How a nanobody's loops meet a ribbon-helix-helix protein

What is the target? It is a ribbon-helix-helix protein CopG domain-containing protein from Lachnospiraceae, and the sequence used here may be one domain of it. Proteins of this fold commonly bind DNA.

Target sequence: MKATSFRINRTLKEMEEEIIKRNDVTKASIHRKAIRNFYEDSDHKIMDKFLIKEKKSPNYVERKEKESVYLSEEMEKMLQEIAGENNCNISTVFFYALTIYVTREYSHL

Where does the binder sit? The site is built mostly from helices, with a few loop residues at its edge. It mixes oily side chains (Leu12, Met15, Phe50, Val61, Ile100, Leu109) with small polar ones (Asn9, Thr11, Thr99, Thr103, Ser107) and positively charged ones (Arg22, Lys49, Arg104). Tyr106 and His108 add aromatic rings.

What is the binder? It is a nanobody, a single antibody domain that grips its target with loops called CDRs. Residues are numbered sequentially along each chain, not by an antibody scheme.

Starting binder sequence: QVQLQESGGGLVQAGGSLRLSCAASGRTDSLQNMAWFRQTPGKEREFVAAIFLDYDITLYADSVKGRLTISRGNAKNTVSLQMNVLKPDDTAVYYCAAGDNFRLSGMEYWGQGTQVTVSS

Predicted structure:
């Protein structure tokens, strides 16, 4: 288990905080489930707009907010595998996985 | 204001297929999701499927997973519901809905509904 941080956006962070409050869950459990659910998906392809690194691009998905993360060895290996498949870094994988999971969970509130 | 126009409903035999379509018009630039709900007489409207427009993230009710598919239509601000292996229990009025947030509760905009009838 190691402490790190990844960049996400403000909207995602606000939705995550609401899930934590309403469902009485921890941020750590959200991170673990987001990574595992994406890893277990039959398709690991990340949308092209999440792969854009140029911040001035009109298709760039903003990620200015820091998200503190405790990574287990298992979680890190899952992120690294998906990152290799998409030729991107693990922070991009984390942001994409969290976006999918949090959007779906938030929609049920 | 956003207006929603549904099409594609009708009568189909059990095991058959239908494709519903919904087009959004008006002030659509703030829309975050479009969804399908359904309702049978005497029951509450139930969620069927949603698509979150920024990233095409889809979500399905458990009762329809694997049989119904929501997707973007070819036209801008259009979504489709492909309905396969239809059962009599799928008989309902299907409503298109849209919202400017990510919640499925309290959807702001609703279509008039389209009847889907699945005969045995």
């Amino acid at each position: 288990m190691k402490a790190t941080s990844f960049r996400i956006n403000r909207t995602l962070k606000e939705m995550e905080e609401e899930i934590i409050k309403r469902n009485d869950v921890t941020k750590a459990s959200i991170h673990r489930k987001a990574i595992r659910n994406f890893y277990e998906d039959s398709d690991h392809k990340i949308m092209d707009k999440f792969l854009i690194k140029e911040k001035k691009s009109p298709n760039y998905v903003e990620r200015k907010e820091k998200e503190s993360v405790y990574l287990s060895e298992e979680m890190e290996k899952m992120l690294q595998e998906i990152a290799g498949e998409n030729n991107c870094n693990i922070s991009t994988v984390f942001f994409y996985a969290l976006t999918i999971y949090v959007t779906r969970e938030y929609s049920h509130l | 204001q956003v207006q929603l126009q549904e099409s594609g409903g009708g009568l189909v035999q059990a095991g058959g297929s239908l494709r519903l379509s919904c087009a959004a018009s008006g002030r659509t630039d703030s829309l975050q999701n479009m969804a399908w709900f359904r309702q049978t007489p005497g029951k509450e409207r139930e969620f069927v499927a949603a698509i979150f427009l920024d990233y095409d993230i889809t979500l399905y009710a458990d009762s329809v997973k694997g049989r119904l598919t929501i997707s973007r239509g070819n036209a801008k601000n259009t979504v489709s519901l492909q309905m396969n292996v239809l059962k009599p229990d799928d008989t309902a009025v299907y409503y298109c809905a849209a919202g400017d947030n990510f919640r499925l509760s309290g959807m702001e905009y609703w279509g008039q509904g389209t009847q889907v009838t699945v005969s045995s």

How does it hold on at the start? In CDR2, Phe52, Tyr55, Ile57 and Leu59 lie against the target, while the backbones of Asp54 and Thr58 hydrogen-bond to target Lys49 and Arg104. In CDR3, Phe102, Arg103 and Leu104 cover the helix around target Tyr106 and Ser107.

How are the changes judged? Both the structures and the verdicts on binding are computed, not measured, so whether any of these designs really binds is unknown. Each step tries one replacement on the best design so far, called the reference.

What does the binder lose or gain with Tyr55Gly in CDR2? Tyr55 lies against target Lys49, Phe50, Val61 and Thr99. The replacement is predicted to be severely damaging, and the reference stays as it is. The model no longer places the binder reliably, so there are no new contacts to read. Glycine has no side chain to cover this largely oily patch, which probably accounts for much of the loss.

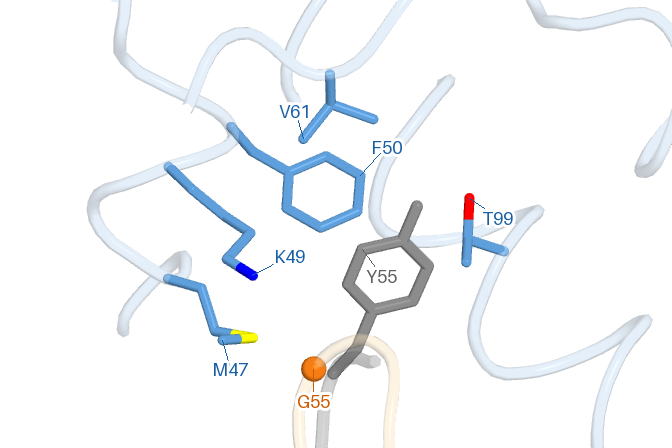
Tyr55Gly laid onto the earlier design's pose, with the old side chain in gray, the new residue in orange and target Met47, Lys49, Phe50, Val61 and Thr99 in blue. Only one of the repeated predictions is pictured each time, with dashes for its possible hydrogen bonds; some don't hold up in repeat predictions, and the text doesn't count them.

Can a small polar residue stand in at CDR3, as in Leu104Ser? Leu104 rests on target Ser107 and shares a backbone-to-backbone hydrogen bond with it. Predicted affinity decreases sharply, and the reference is kept. Again the model gives no dependable placement, so the fate of the hydrogen bond cannot be read. Serine is smaller and more polar than leucine, and the lost oily surface is a likely cause.

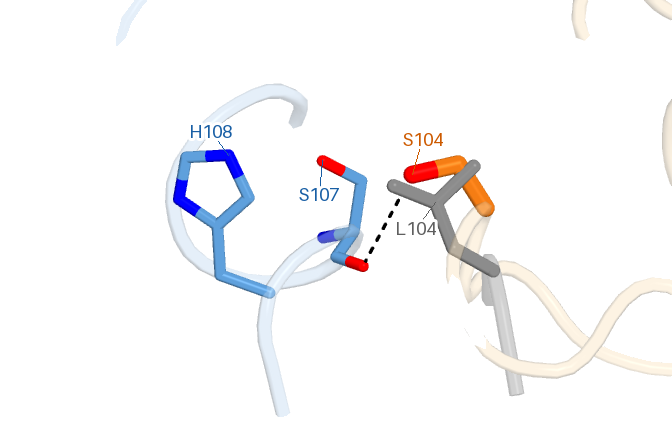
Leu104Ser, with target Ser107 and His108.

What does one methyl group matter in Thr58Ser? In CDR2, the backbone of Thr58 hydrogen-bonds to target Arg104. The variant comes out behind in the prediction, by a clear but not extreme margin, and is not carried forward. Ser58 has no lasting contact with the target, and Tyr55 nearby loses its touch on target Val61. Serine keeps the hydroxyl but is smaller, so the missing methyl may leave this stretch less well held.

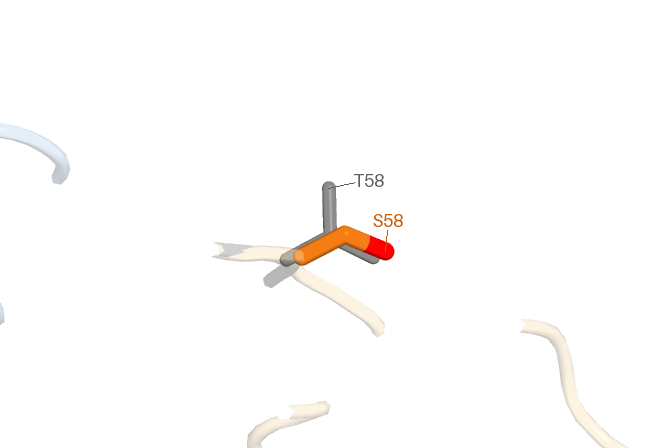
Thr58Ser, with the old binder laid onto the new pose; no target residue is close enough to be drawn.

Does a hydroxyl help on the CDR3 ring, as in Phe102Tyr? Phe102 sits against target Met15, Thr103 and Tyr106. The change is expected to give a weaker binder, so the reference does not move. Tyr102 still meets Met15 and Tyr106 but trades Thr103 for Thr11. The added hydroxyl makes the ring larger and more polar, and this spot seems to suit the plain ring better.

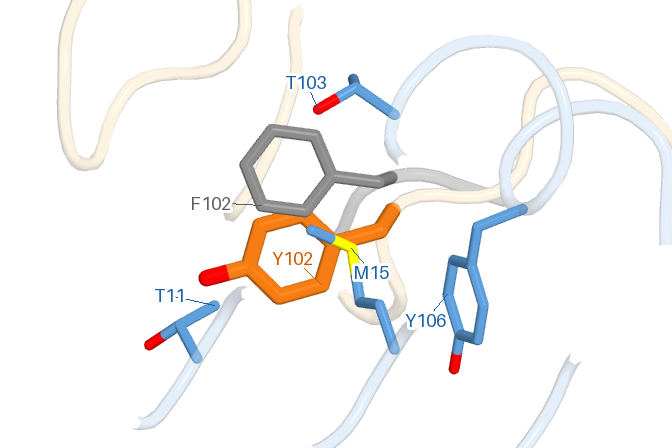
Phe102Tyr, with target Thr11, Met15, Thr103 and Tyr106.

And what if a hydroxyl is taken away, as in Tyr55Phe? The tyrosine touches target Lys49, Phe50, Val61 and Thr99. The modelled interaction gets much stronger, and the design with Phe55 becomes the reference. The new ring keeps Phe50, Val61 and Thr99, lets go of Lys49, and reaches Asn9 and Leu12. A less polar ring probably fits better among these oily neighbours.

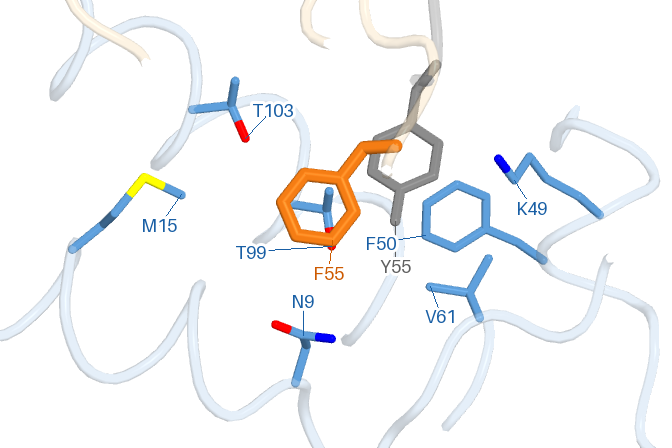
Tyr55Phe, with target Asn9, Met15, Lys49, Phe50, Val61, Thr99 and Thr103.

Is there room for a larger oily residue in Ile57Phe? Ile57, in CDR2, nestles against target Thr99, Ile100 and Thr103. The replacement comes out far behind in the prediction, and the reference remains. Phe57 keeps those three contacts and adds Met47 and Phe50. Asp54 and Ser105 gain hydrogen bonds to Thr11 and to the backbone of Leu109, and Phe102 reaches Thr11. Against that, Phe52 loses Ser107, and Phe55 loses Leu12 and Phe50. The longer contact list does not explain the result; the bulkier ring may be crowding its neighbours.

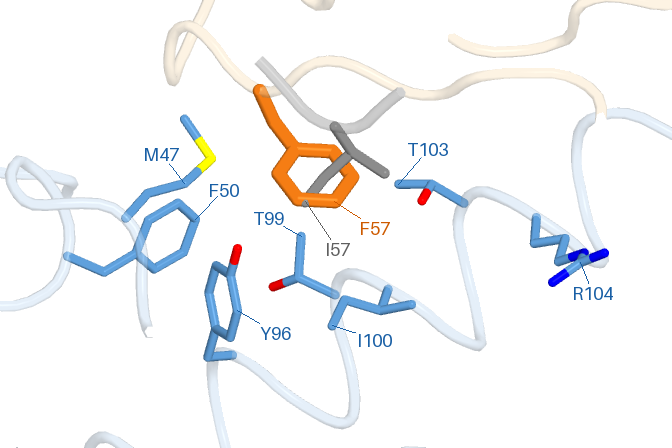
Ile57Phe, with target Met47, Phe50, Tyr96, Thr99, Ile100, Thr103 and Arg104.

What does a longer acid do in Asp54Glu? Asp54 meets target Lys49 through a backbone hydrogen bond. The replacement is predicted to be advantageous, and Glu54 joins the reference. The backbone bond to Lys49 is unchanged, and Phe55 gives up its contact with Leu12. Those contacts do not account for the gain. The negative charge is kept on a longer side chain, which may simply have better reach.

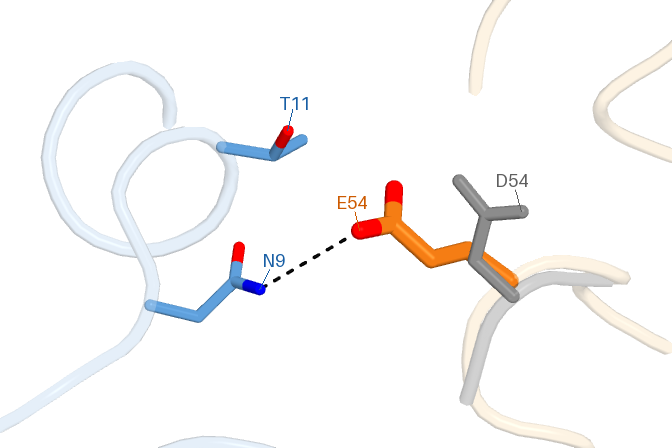
Asp54Glu, with target Asn9 and Thr11.

How much of the ring at position 55 is needed, if Phe55Ala trims it to a methyl? In the reference, Phe55 covers target Asn9, Phe50, Val61 and Thr99. Predicted affinity decreases heavily, and Phe55 stays. The binder's placement becomes uncertain, so no contacts can be described for Ala55. Alanine is oily but small, which suggests that the patch needs size as well as an oily surface.

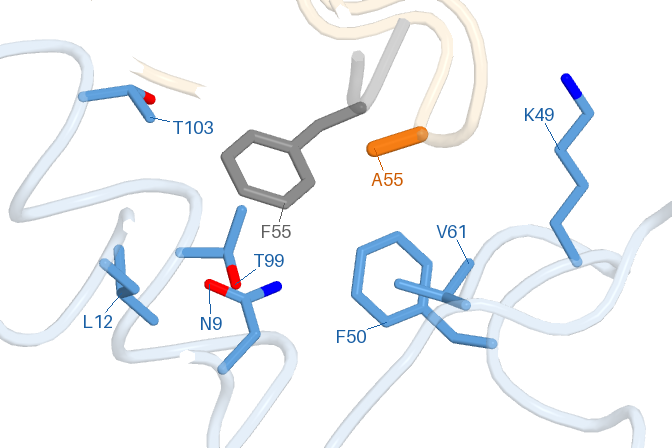
Phe55Ala, with target Asn9, Leu12, Lys49, Phe50, Val61, Thr99 and Thr103.

Would a negative charge be useful in CDR3, as in Ser105Asp? Ser105 only grazes target Ser107 and Leu109. The variant is expected to be a weaker binder, and the reference is unchanged. Asp105 keeps just a light touch on Leu109, while Asp56 gains a contact with Lys49. A charged group beside an oily leucine is a plausible reason for the drop.

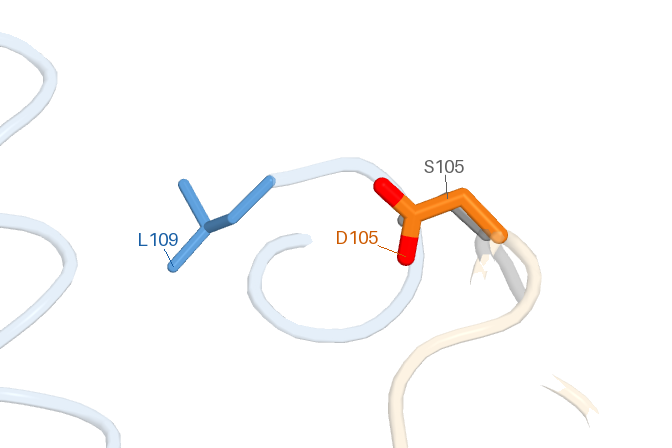
Ser105Asp, with target Leu109.

What if an aromatic residue is exchanged for a smaller, more polar one, as in Phe52His? Phe52, in CDR2, lies on target Thr103 and Ser107. The change comes out ahead in the prediction, and His52 is carried forward. His52 itself touches only Thr103. Around it, Glu54 gains a hydrogen bond to Thr11 and Phe55 reaches Leu12 and Met15, while Phe102 loses Met15. The benefit may therefore come through the neighbours, with the smaller ring leaving them more room.

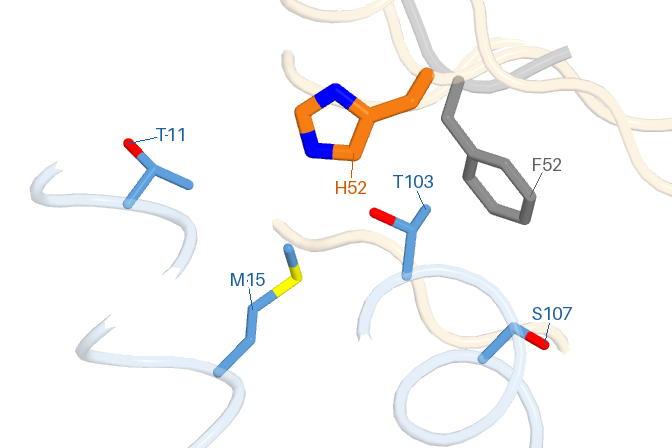
Phe52His, with target Thr11, Met15, Thr103 and Ser107.

Does a large ring add anything at the edge of CDR3, as in Asn101Tyr? Asn101 lies against target Tyr106. The replacement is predicted to be tolerated, with no real change, and the reference keeps its asparagine. Tyr101 makes only slight contact with Tyr106, although Arg103 gains a salt bridge to target Glu18. The two shifts may roughly cancel.

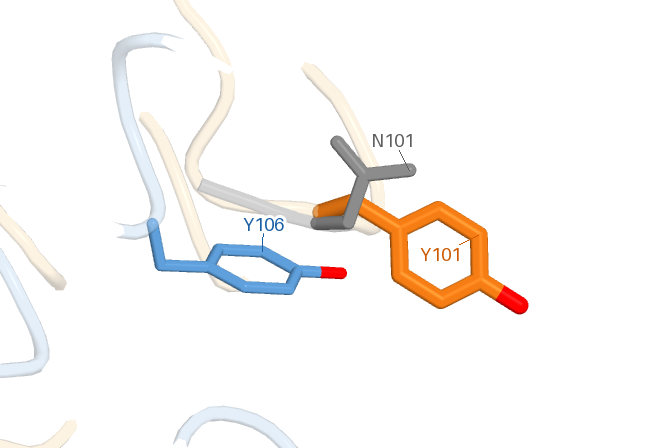
Asn101Tyr, with target Tyr106.

What is the charge at position 56 worth, if Asp56Asn removes it and keeps nearly the same size? Asp56, in CDR2, touches target Met47 and Lys49 and forms a salt bridge with Lys49. The modelled interaction gets much weaker, and Asp56 is retained. Asn56 has only faint contact with the same two residues. His52 also loses Thr103, and Thr58 loses its backbone hydrogen bond to Arg104. Because size hardly changes, the lost attraction between opposite charges is the likeliest root of the trouble.

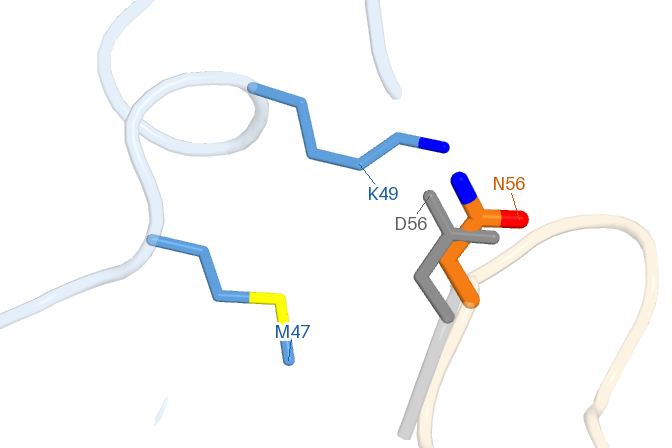
Asp56Asn, with target Met47 and Lys49.

Can a still bigger ring serve at position 102, as in Phe102Trp? In the reference, Phe102 touches target Thr103 and Ser107 and shares a backbone-to-backbone hydrogen bond with Ser107. The replacement is predicted to be very damaging, and phenylalanine stays. Trp102 touches Met15, Thr103, Tyr106 and Ser107, and its side chain hydrogen-bonds to the backbone of Thr103, but the backbone pairing with Ser107 is gone. Elsewhere Arg103 gains a salt bridge to Glu18 and Phe55 gains Thr103, while His52 loses Thr103, Phe55 loses Met15 and Asp56 loses Met47. Like tyrosine here, tryptophan is larger and more polar than phenylalanine, and the extra bulk may disturb the surroundings.

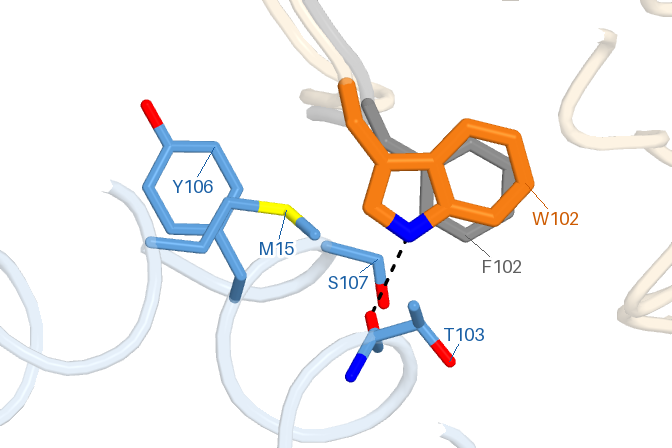
Phe102Trp, with target Met15, Thr103, Tyr106 and Ser107.

What about an aromatic ring at position 104, as in Leu104Tyr? Leu104 still rests on target Ser107 and pairs with it backbone to backbone. Predicted affinity decreases by a large margin, and the reference holds. The backbone pairing survives, but the side chain now lies on His108 instead of Ser107, and Asp56 loses Met47. The larger, more polar ring seems a poor substitute for compact leucine.

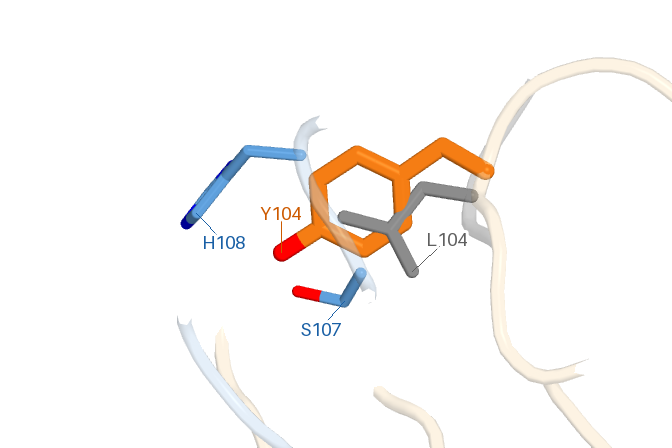
Leu104Tyr, with target Ser107 and His108.

Is the side chain at position 105 needed at all, if Ser105Gly removes it? Ser105 has only a light touch on target Leu109. The variant comes out level with the reference, which stays as it is. Gly105 has no lasting contact, Asp56 loses Met47, and Thr58 loses its backbone hydrogen bond to Arg104. Since Ser105 contributed so little contact, its removal would be expected to cost little.

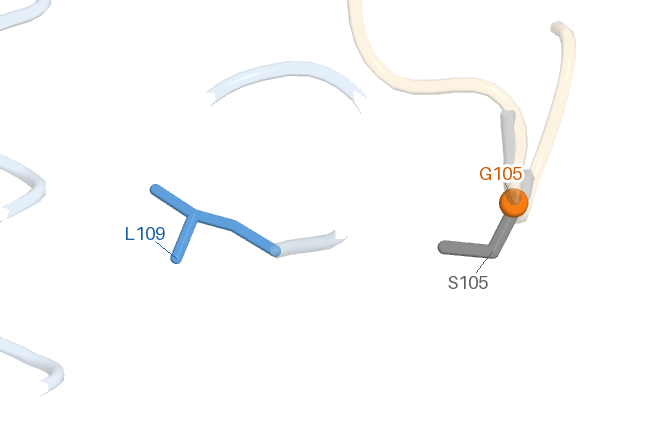
Ser105Gly, with target Leu109.

Does a long, positively charged side chain suit position 104, as in Leu104Lys? Leu104 has the same two links to target Ser107 as before. The replacement is expected to give a weaker binder, plainly though not drastically, and leucine remains. Lys104 keeps the backbone pairing but loses the side-chain contact. Its charge, on a target side that already carries positive residues, is a possible reason.

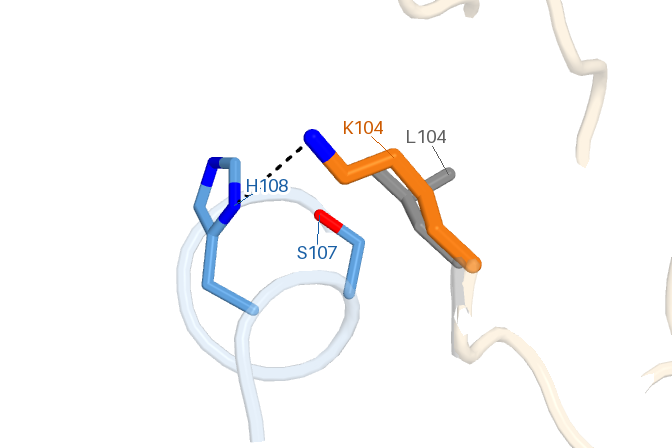
Leu104Lys, with target Ser107 and His108.

Which design is best overall? It is the one that carries Phe52His, Asp54Glu and Tyr55Phe together, and it is predicted to be a far stronger binder than the start. In its model, Phe55 covers target Asn9, Leu12, Met15, Phe50, Val61 and Thr99, and Glu54 hydrogen-bonds to Asn9 and Thr11.

Final binder sequence: QVQLQESGGGLVQAGGSLRLSCAASGRTDSLQNMAWFRQTPGKEREFVAAIHLEFDITLYADSVKGRLTISRGNAKNTVSLQMNVLKPDDTAVYYCAAGDNFRLSGMEYWGQGTQVTVSS

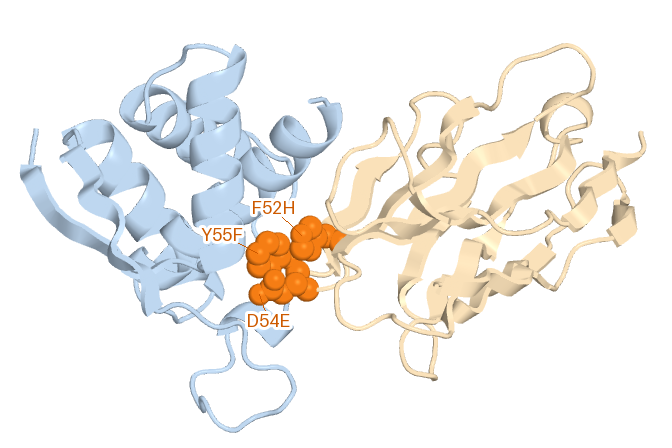
The whole final complex, with the target in pale blue, the binder in pale orange and the side chains that differ from the start as orange spheres.

What does this target want from a binder? The predictions favor a CDR2 centred on a large, oily aromatic at position 55: phenylalanine comes out well ahead of tyrosine, while glycine and alanine fare very badly. Beside it, they favor isoleucine over the bulkier phenylalanine at 57, and a negative charge at 56 to meet target Lys49. At 54, glutamate is preferred to aspartate, and at 52, histidine to phenylalanine, though the contacts explain these two gains only in part. Threonine is preferred to serine at 58, but its backbone hydrogen bond to Arg104 cannot be the whole story, since that bond also disappears in Ser105Gly without a predicted cost.

And from CDR3? The predictions favor a plain phenylalanine at 102 over tyrosine or tryptophan, and leucine at 104 over serine, tyrosine or lysine. Keeping the backbone pairing with target Ser107 is not enough at 104, because the tyrosine and lysine variants keep it and still fall behind. Positions 101 and 105 look more forgiving, although a negative charge at 105 is disfavored. The things to avoid are losing the ring at 55, removing the charge at 56, and adding bulk at 57 or 102. A longer list of contacts is not by itself a sign of a better design.